Sequence variants of a minibinder against human mitochondrial amidoxime reducing component 2

The target was the MOSC domain of human mitochondrial amidoxime reducing component 2.

Target sequence: GRTSRKLLPTLDQNFQVAYPDYCPLLIMTDASLVDLNTRMEKKMKMENFRPNIVVTGCDAFEEDTWDELLIGSVEVKKVMACPRCILTTVDPDTGVIDRKQPLDTLKSYRLCDPSERELYKLSPLFGIYYSVEKIGSLRVGDPVYRM

Starting binder sequence: GSRRRLHVKANLFYVVVFNPRDDVYVVVLAARDRIFIFSVPAGMRGLSRRERRRRLRRVKRRVRRIVRRILREEVGMPEEEIDAVRVEDWFDGE

Predicted starting complex, target first:
């Protein structure tokens, strides 16, 4: 088969990962959404971005520096940042696409470092995809540890 | 560190992903305030397309058994709700 794969509809599938990827987890932080919303006229909700896991109690964009995380008994490892395109902004309740926001706002401050331009091009980055390194379970309220 | 806390929506959701490197399906199951992550052997290496389809049916049955057990025993979900979960639909057609 190909080195890429389809994800279930509950995950963002706007960009295919170039390498075979078992990144079932999209992790976001509440702080990064709050920060985005300080830049927006119409506030976005976390569900607009469809994360599997939301982490609280950190600074905005702290997750950009995370690599391996331990949560409960589960270990996860960063695969790549989540590149956002126009289709990821579809309102889940109405199906309406906003061709400008939040994409235009994200592009103003969330473009990748030049050293990563080949991978991400000019897509803004919001959220982080993780692979599962150790299976297990976790519960809301569990501490998140960097390893 | 310790001040970072997990927050998950309290909706039932799932992800099923094939990991070709380890030849397993990884299943993420979120229910209530818990997330369970497990894997089952896929056994897909060296199989024809027809054999993979047959193997996938067995994998789906095993995942269904595990999911139902977790929902019943770990989550305490009522049998009527568990019976409404169609695990076989979690696997995308290719």
């Amino acid at each position: 088969g190909r080195t890429s794969r389809k994800l279930l509809p509950t995950l963002d599938q706007n960009f295919q990962v170039a390498y075979p990827d078992y990144c079932p987890l999209l992790i976001m932080t509440d702080a990064s959404l709050v920060d985005l919303n300080t830049r927006m006229e119409k506030k976005m909700k976390m569900e607009n971005f469809r994360p599997n896991i939301v982490v609280t109690g950190c600074d905005a964009f702290e997750e950009d520096t995370w690599d391996e995380l331990l949560i409960g008994s589960v270990e996860v490892k960063k695969v790549m940042a989540c590149p956002r395109c126009i289709l990821t902004t579809v309102d889940p309740d109405t199906g309406v696409i906003d061709r400008k926001q939040p994409l235009d706002t994200l592009k103003s401050y969330r473009l990748c470092d030049p050293s990563e331009r080949e991978l991400y091009k000019l897509s803004p980055l919001f959220g982080i995809y993780y692979s599962v390194e150790k299976i297990g379970s976790l519960r809301v309220g569990d501490p998140v540890y960097r390893m | 560190g310790s001040r970072r806390r997990l927050h998950v929506k309290a909706n039932l959701f799932y992800v099923v992903v094939f990991n070709p490197r380890d030849d397993v399906y990884v299943v993420v199951l979120a229910a209530r305030d818990r997330i369970f992550i497990f894997s089952v052997p896929a056994g897909m290496r060296g199989l024809s397309r027809r054999e993979r389809r047959r193997r996938l049916r067995r994998v789906k049955r095993r995942v269904r058994r595990i999911v139902r057990r977790i929902l019943r025993e770990e989550v305490g979900m009522p049998e009527e709700e568990i019976d409404a979960v169609r695990v076989e639909d979690w696997f995308d057609g290719e």

All structures and binding outcomes described here were predicted by computation rather than measured.

Trial 1. The starting design, the initial reference, received Val15→Arg in strand 2 and Ser39→Tyr in strand 4. Val15 had rested on target Pro24, and Ser39 had grazed target Ile135. The pair was flagged as probably looser than the reference in the predictions. Arg15 added contact with target Leu8 and a hydrogen bond to target Tyr19, while Tyr39 lay against target Ile135. These gains did not explain the result.

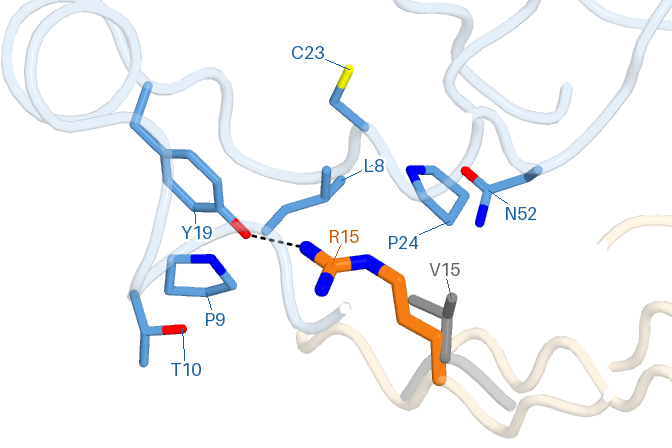
Binder Val15→Arg, with the old side chain in gray, the new one in orange and target residues including Leu8, Tyr19 and Pro24 in blue. Here and below, any dashes link polar atoms that lie close in one sampled model; the discussion ignores those that don't recur across predictions.

Trial 2. His7→Phe, Asn19→Val, Arg21→Ile and Val26→Lys were combined. In strands 1 to 3, His7 had touched target Val54 and Thr56, Asn19 target Tyr22, and Val26 target Val132; loop residue Arg21 had no stable partner. In this variant, the binder's predicted hold was weaker. The binder shifted, placing Phe7 against target Ile53 and Leu138. Lys26 gave up nonpolar packing on target Val132, one possible cost.

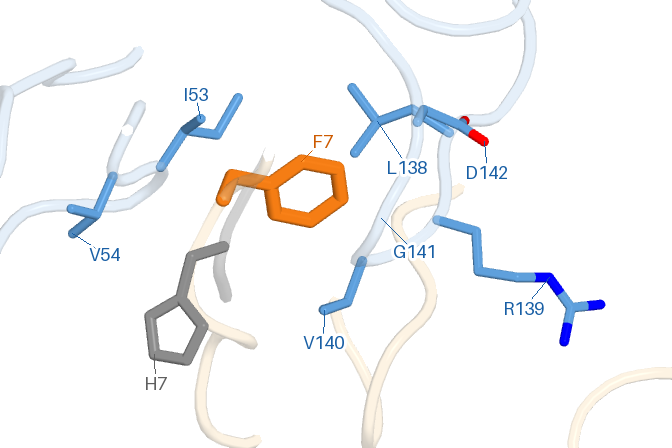
Binder His7→Phe with target Ile53, Val54, Leu138 and Val140.

Trial 3. The mutations were Tyr14→Ala, Val17→Arg, Phe18→Pro and Ile35→Leu. Val17 had contacted target Tyr22 and Pro24, and Ile35 target Ile53 and Leu138; the others lacked lasting contacts. The prediction: a far worse binder. Leu35 preserved its contacts, but Arg17 moved to target Leu11 and Cys23. A charge at a nonpolar site, beside a proline lacking a backbone NH, may have unsettled strand 2.

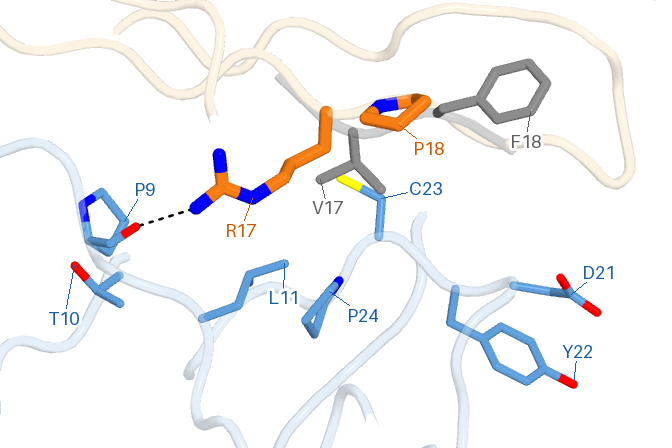
Binder Val17→Arg and Phe18→Pro with target Leu11, Tyr22, Cys23 and Pro24.

Trial 4. Arg5→Phe was paired with Val28→Met. Loop residue Arg5 had hydrogen-bonded to target Thr56 and Gly141, and Val28 in strand 3 had touched target Leu25. Owing to these mutations, the modelled complex weakened greatly. Phe5 entered the hydrophobic pocket around target Ile53, Ile71 and Leu138, and binder Arg4 lost its salt bridge to target Glu62. The ring may have competed with binder Leu6 for that pocket.

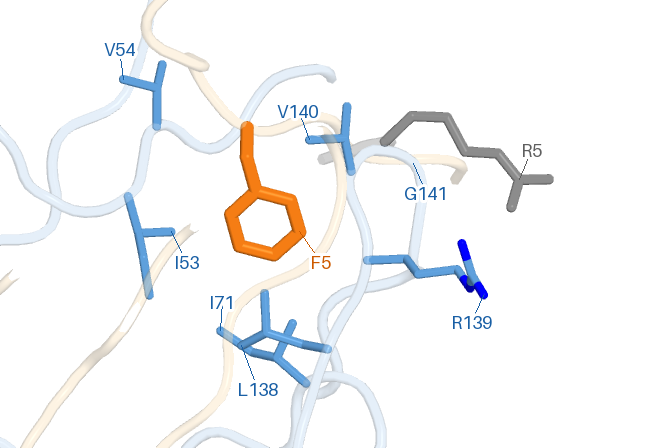
Binder Arg5→Phe with target Ile53, Ile71 and Leu138, the old binder superposed on the new pose.

Trial 5. Asn19→Phe and Val28→Leu replaced residues that had contacted target Tyr22 and Leu25, respectively. Carrying both, the binder was predicted to bind far worse than the reference. It could not be placed reliably, so new contacts were unknown. Together with trial 4, this suggested limited room at binder position 28.

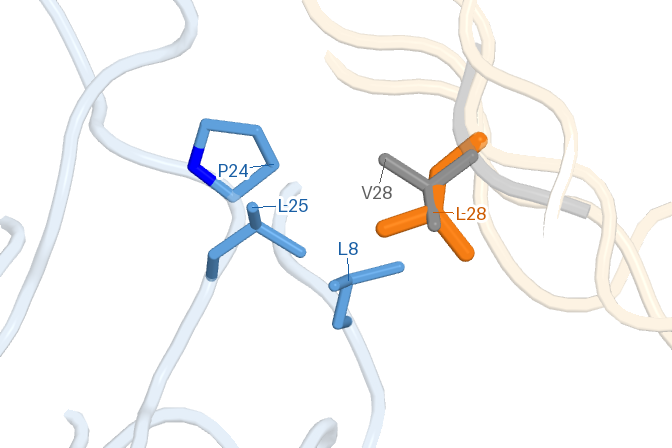
Binder Val28→Leu with target Leu8, Pro24 and Leu25.

Trial 6. Strand 4 received Ile35→Leu and Ser39→Phe, at sites adjoining target Ile53 and Leu138, and target Ile135, respectively. In models of the complex, the variant bound far less favorably than the reference. Phe39 reached target Phe15 and Gln16, while binder Val15 and Val17 left target Pro24. The new ring possibly drew the binder out of position.

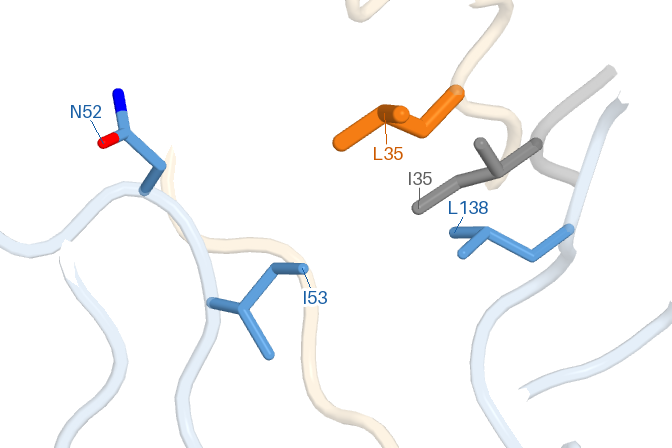
Binder Ile35→Leu with target Asn52, Ile53 and Leu138.

Trial 7. Ile37→Phe and Ser39→Leu also lay in strand 4, where Ile37 had sat against target Val74 and Val132, and Ser39 near target Ile135. Predictions flagged the pair as probably much looser than the reference. No dependable arrangement emerged; phenylalanine may have been too large for the site between the valines.

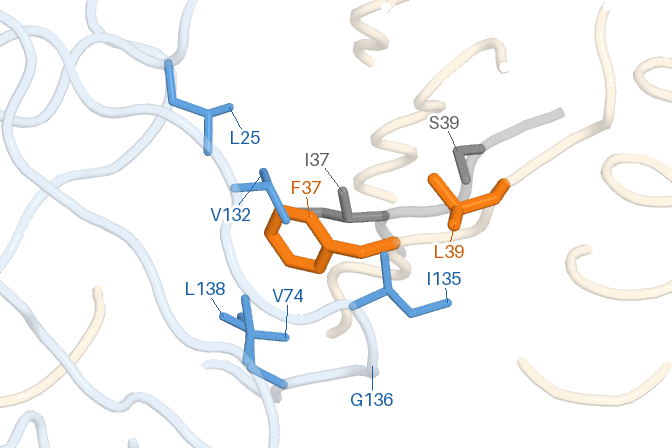
Binder Ile37→Phe and Ser39→Leu with target Val74, Val132 and Ile135.

Trial 8. Val8→Met and Lys9→Tyr in strand 1 accompanied Phe13→Thr and Pro20→Ile in loops. The old residues had touched target Val140, Glu47 (lightly), Asn52 and Tyr22, respectively. In this variant, the computed hold was essentially unchanged, and the reference was retained. Met8 paired with the backbone of target Val54 and Tyr9 took over target Val140, perhaps offsetting packing lost at target Pro24 and Leu25.

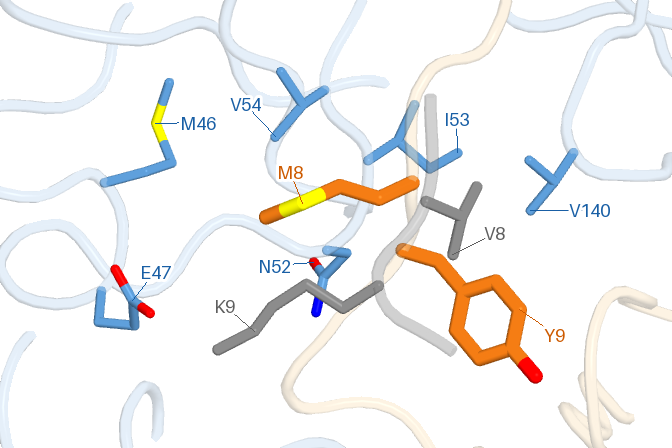
Binder Val8→Met and Lys9→Tyr with target Glu47, Val54 and Val140.

Trial 9. His7→Tyr was combined with Phe18→Tyr. His7 had contacted target Val54 and Thr56, whereas Phe18 had no regular partner. The prediction: no appreciable change in binding, so neither was kept. Tyr7 maintained the backbone hydrogen bond to target Val54, an interaction that probably depended little on the side chain.

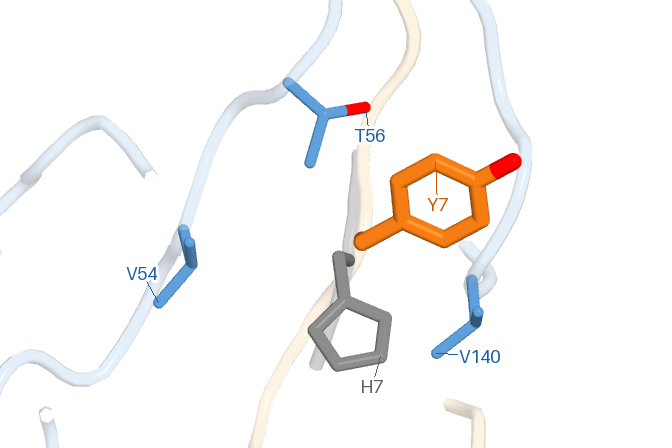
Binder His7→Tyr with target Val54, Thr56 and Val140.

Trial 10. Strand 2 received Val17→Ile and Phe18→Gln; only Val17 had engaged the target, at Tyr22 and Pro24. Owing to the pair, the predicted complex weakened sharply. Ile17 kept both partners, but Gln18 hydrogen-bonded to target Thr3 and Ser4, and binder Val28 left target Leu25. Either the added bulk or the new polar contacts could have displaced the binder.

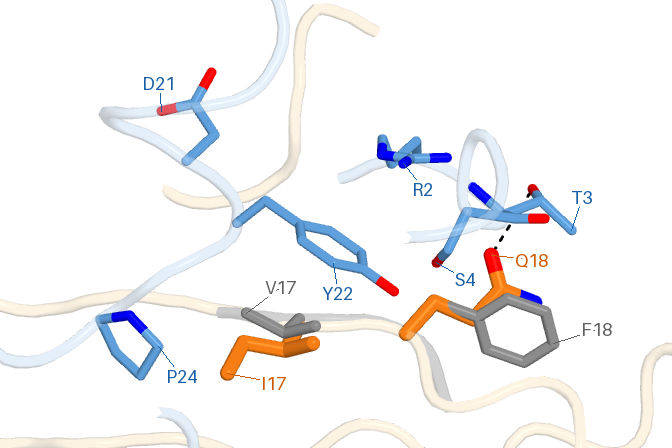
Binder Val17→Ile and Phe18→Gln with target Thr3, Ser4, Tyr22 and Pro24, the old binder superposed on the new pose.

Trial 11. Tyr14→Phe, Val15→His, Val17→Tyr and Ile35→Trp were introduced. The valines had shared target Pro24, Ile35 had met target Ile53 and Leu138, and Tyr14 had no persistent contact. Carrying these, the binder was expected to bind far worse than the reference. Trp35 additionally reached target Asn52, and His15 and Tyr17 hydrogen-bonded to the target backbone. The binder nevertheless shifted, plausibly to accommodate the larger rings.

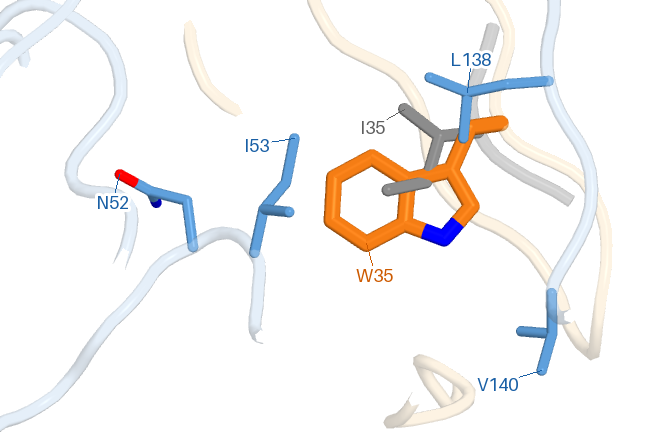
Binder Ile35→Trp with target Asn52, Ile53 and Leu138.

Trial 12. Val15→Ile was paired with Asp33→Tyr. Val15 had touched target Pro24, and loop residue Asp33 had formed a salt bridge with target Arg139. In models, the variant bound about as favorably as the reference and was not adopted. Tyr33 lost the bridge but kept the backbone bond to target Val140, suggesting that the charge was dispensable.

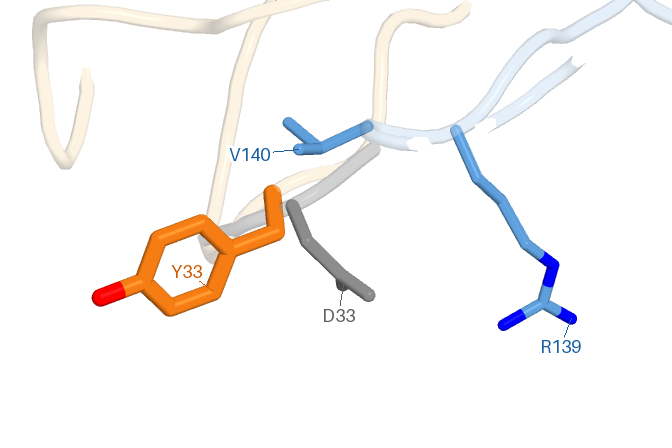
Binder Asp33→Tyr with target Arg139 and Val140.

Trial 13. Tyr14→Ser changed a loop residue without a stable partner, and Ser39→Tyr one that had brushed target Ile135. Predictions flagged the pair as probably tighter, and it became the reference. Tyr39 lay against target Ile135, while Ser14 only skimmed target Asn52. Strand 1 slid along the target: binder Leu6 replaced binder Arg4 beside target Cys58, and binder Val8 occupied the pocket at target Ile53 and Leu138. Because Tyr39 also appeared in trial 1, the smaller loop residue may have permitted this rearrangement, although it was not tested alone.

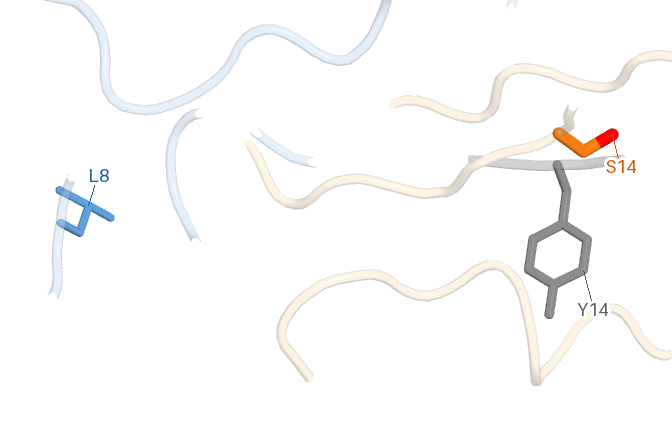
Binder Tyr14→Ser with target Leu8.

Trial 14. Lys9→Ala, Val15→Arg, Ile37→Val and Asp92→Val were added. Lys9 and loop residue Asp92 had formed salt bridges with target Asp30 and Arg5, respectively. Val15 had grazed target Pro24, and Ile37 had contacted target Leu25, Val74, Val132 and Ile135. The prediction: a better binder, adopted as the reference. Both bridges disappeared, but Ala9 kept its backbone bond to target Val54, Val37 still met target Val74 and Val132, and binder Arg15 and Val28 settled onto target Pro24. Closer packing there may have outweighed the lost charge pairs.

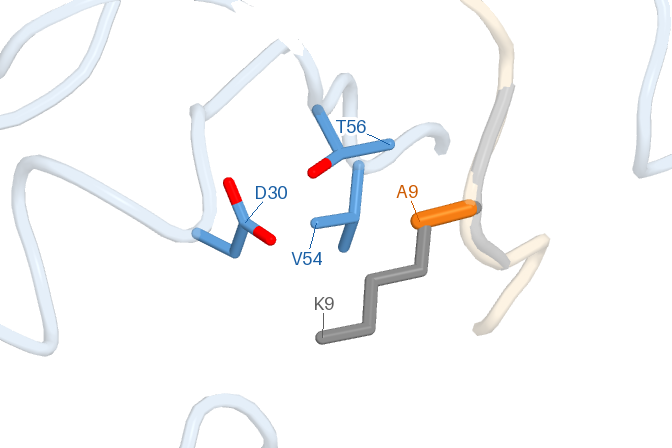
Binder Lys9→Ala with target Asp30, Val54 and Thr56.

Trial 15. The mutations were Val8→Thr, Asn19→Tyr, Val37→Leu and Tyr39→His. Val8 had filled the pocket at target Ile53, Leu138 and Val140; the others had adjoined target Tyr22, Val74 and Ile135, respectively. Owing to this set, the modelled complex weakened greatly. Thr8 exchanged packing for hydrogen bonds to the target backbone, while Tyr19 spread across target Asp21, Tyr22 and Pro24. A hydroxyl in the hydrophobic pocket was a likely liability.

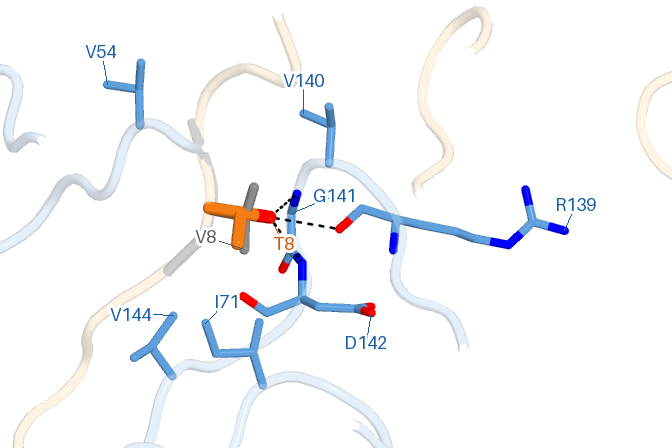
Binder Val8→Thr with target Arg139, Val140, Gly141 and Asp142.

Trial 16. Arg4→His, Ala10→Trp, Val17→Phe and Pro20→Ile were combined. Arg4 had lain near target Gly57, Ala10 in strand 1 had paired with target Val54, and Val17 and Pro20 had shared target Tyr22. Carrying these, the binder was predicted to bind far worse than the reference. Its placement was too uncertain to assign contacts, although crowding at binder position 10 or 17 was plausible.

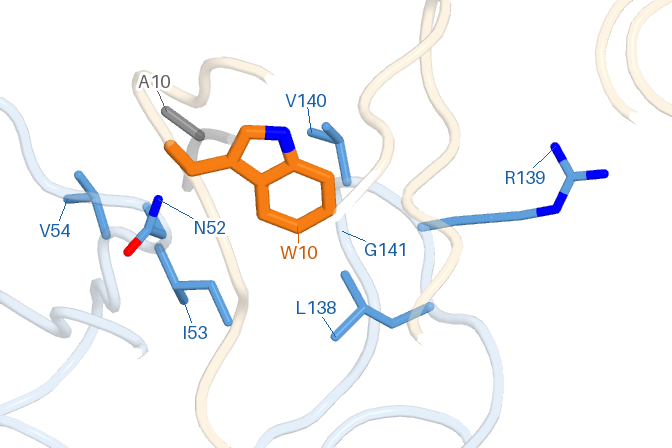
Binder Ala10→Trp with target Asn52, Ile53, Val54 and Val140.

Trial 17. Asn19→Glu was paired with Ile35→Leu. Asn19 had scarcely reached target Tyr22, and Ile35 had contacted target Ile53 and Leu138. In models, the variant bound more favorably and became the reference. Leu35 added target Asn52 to its partners, while Glu19 remained peripheral. These small changes did not clearly explain the gain; given trials 3 and 6, any benefit of leucine probably depended on context.

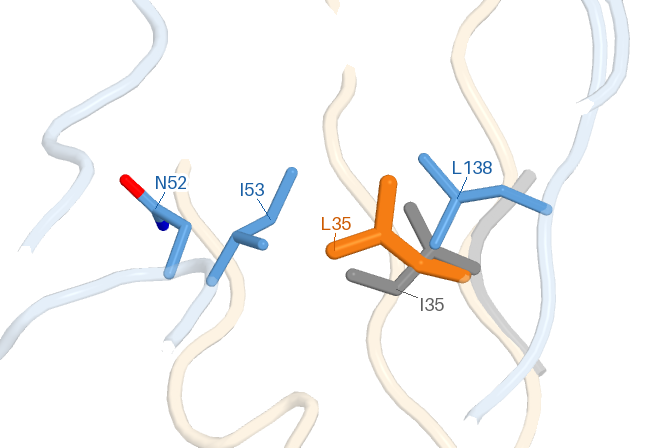
Binder Ile35→Leu with target Asn52, Ile53 and Leu138.

Trial 18. Ala9→Phe, Ala10→Met, Asn11→Phe and Leu12→Ile spanned strand 1 and the following loop. The alanines had paired with target Val54 and Leu12 with target Asn52, while Asn11 had skirted target Ile53 and Leu138. In this variant, the predicted hold was about the same, and the reference stood. Backbone pairing persisted. Phe11 gained target Leu138 as binder Val8 lost it, suggesting that packing was merely redistributed.

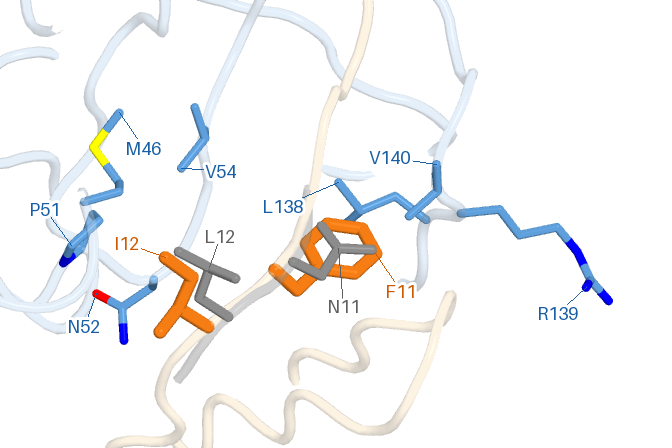
Binder Leu12→Ile and Asn11→Phe with target Met46, Pro51, Leu138 and Val140.

Trial 19. Arg5→Glu, His7→Glu, Phe13→His and Phe18→Tyr were introduced. His7 had touched target Thr56 and Gly141, and Phe13 target Glu47, Arg50 and Pro51; the others had made only glancing contacts. The prediction: a worse binder. Glu7 lost target Gly141, His13 lost target Glu47 and Pro51, and binder Arg15 lost hydrogen bonds to target Arg50 and Asn52. Reduced packing around the binder's position 13 loop probably contributed.

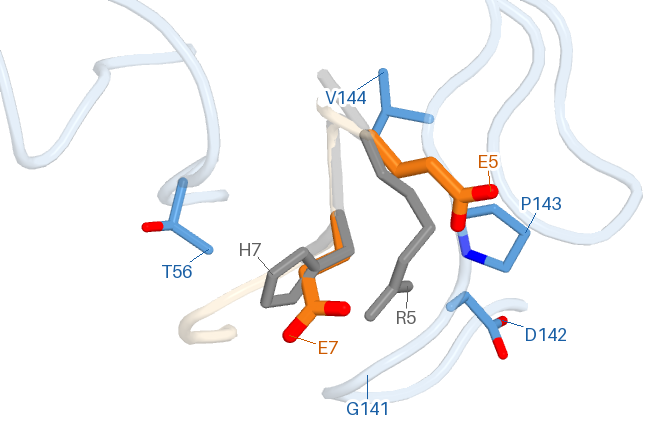
Binder His7→Glu and Arg5→Glu with target Thr56, Gly141 and Asp142.

The best design was that of trial 17, predicted to bind far better than the start and with a confidently modelled interface. It carried Lys9→Ala, Tyr14→Ser, Val15→Arg, Asn19→Glu, Ile35→Leu, Ile37→Val, Ser39→Tyr and Asp92→Val.

Final binder sequence: GSRRRLHVAANLFSRVVFEPRDDVYVVVLAARDRLFVFYVPAGMRGLSRRERRRRLRRVKRRVRRIVRRILREEVGMPEEEIDAVRVEDWFVGE

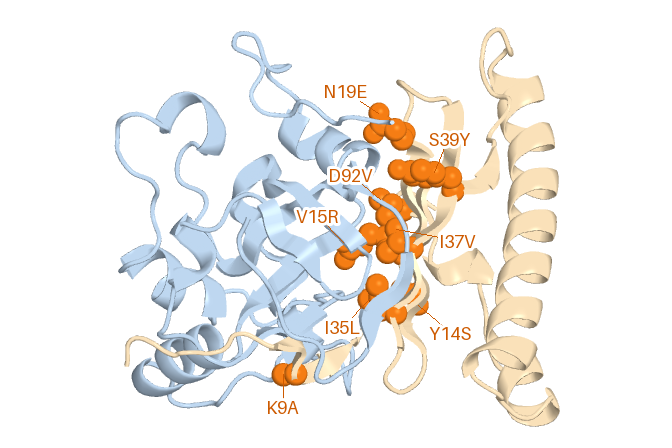
The final complex, with the target in pale blue, the binder in pale orange and side chains differing from the start as orange spheres.

Overall, the predictions favored backbone pairing along two edges: binder strand 1 and its following loop with target Asn52 to Thr56, and binder positions 33 to 37 with target Gly136 to Val140. Nonpolar side chains supported both. Binder Leu6 met target Cys58 and Trp66, binder Val8 and Leu35 met target Ile53 and Leu138, and binder Leu12 and Phe13 covered target Pro51. Compact valines suited binder positions 17, 26 and 28 around target Pro24, and position 37 against target Val74 and Val132. The favored combinations also included binder Ser14, a hydrogen-bonding Arg15, Glu19, and Tyr39 beside target Ile135.

The predictions disfavored variants with larger residues at binder positions 17 or 28, a polar residue at 8, phenylalanine or leucine at 37, or tryptophan at 10 or 35. Several salt bridges appeared expendable. Because mutations were always tested in groups, each preference remained an inference.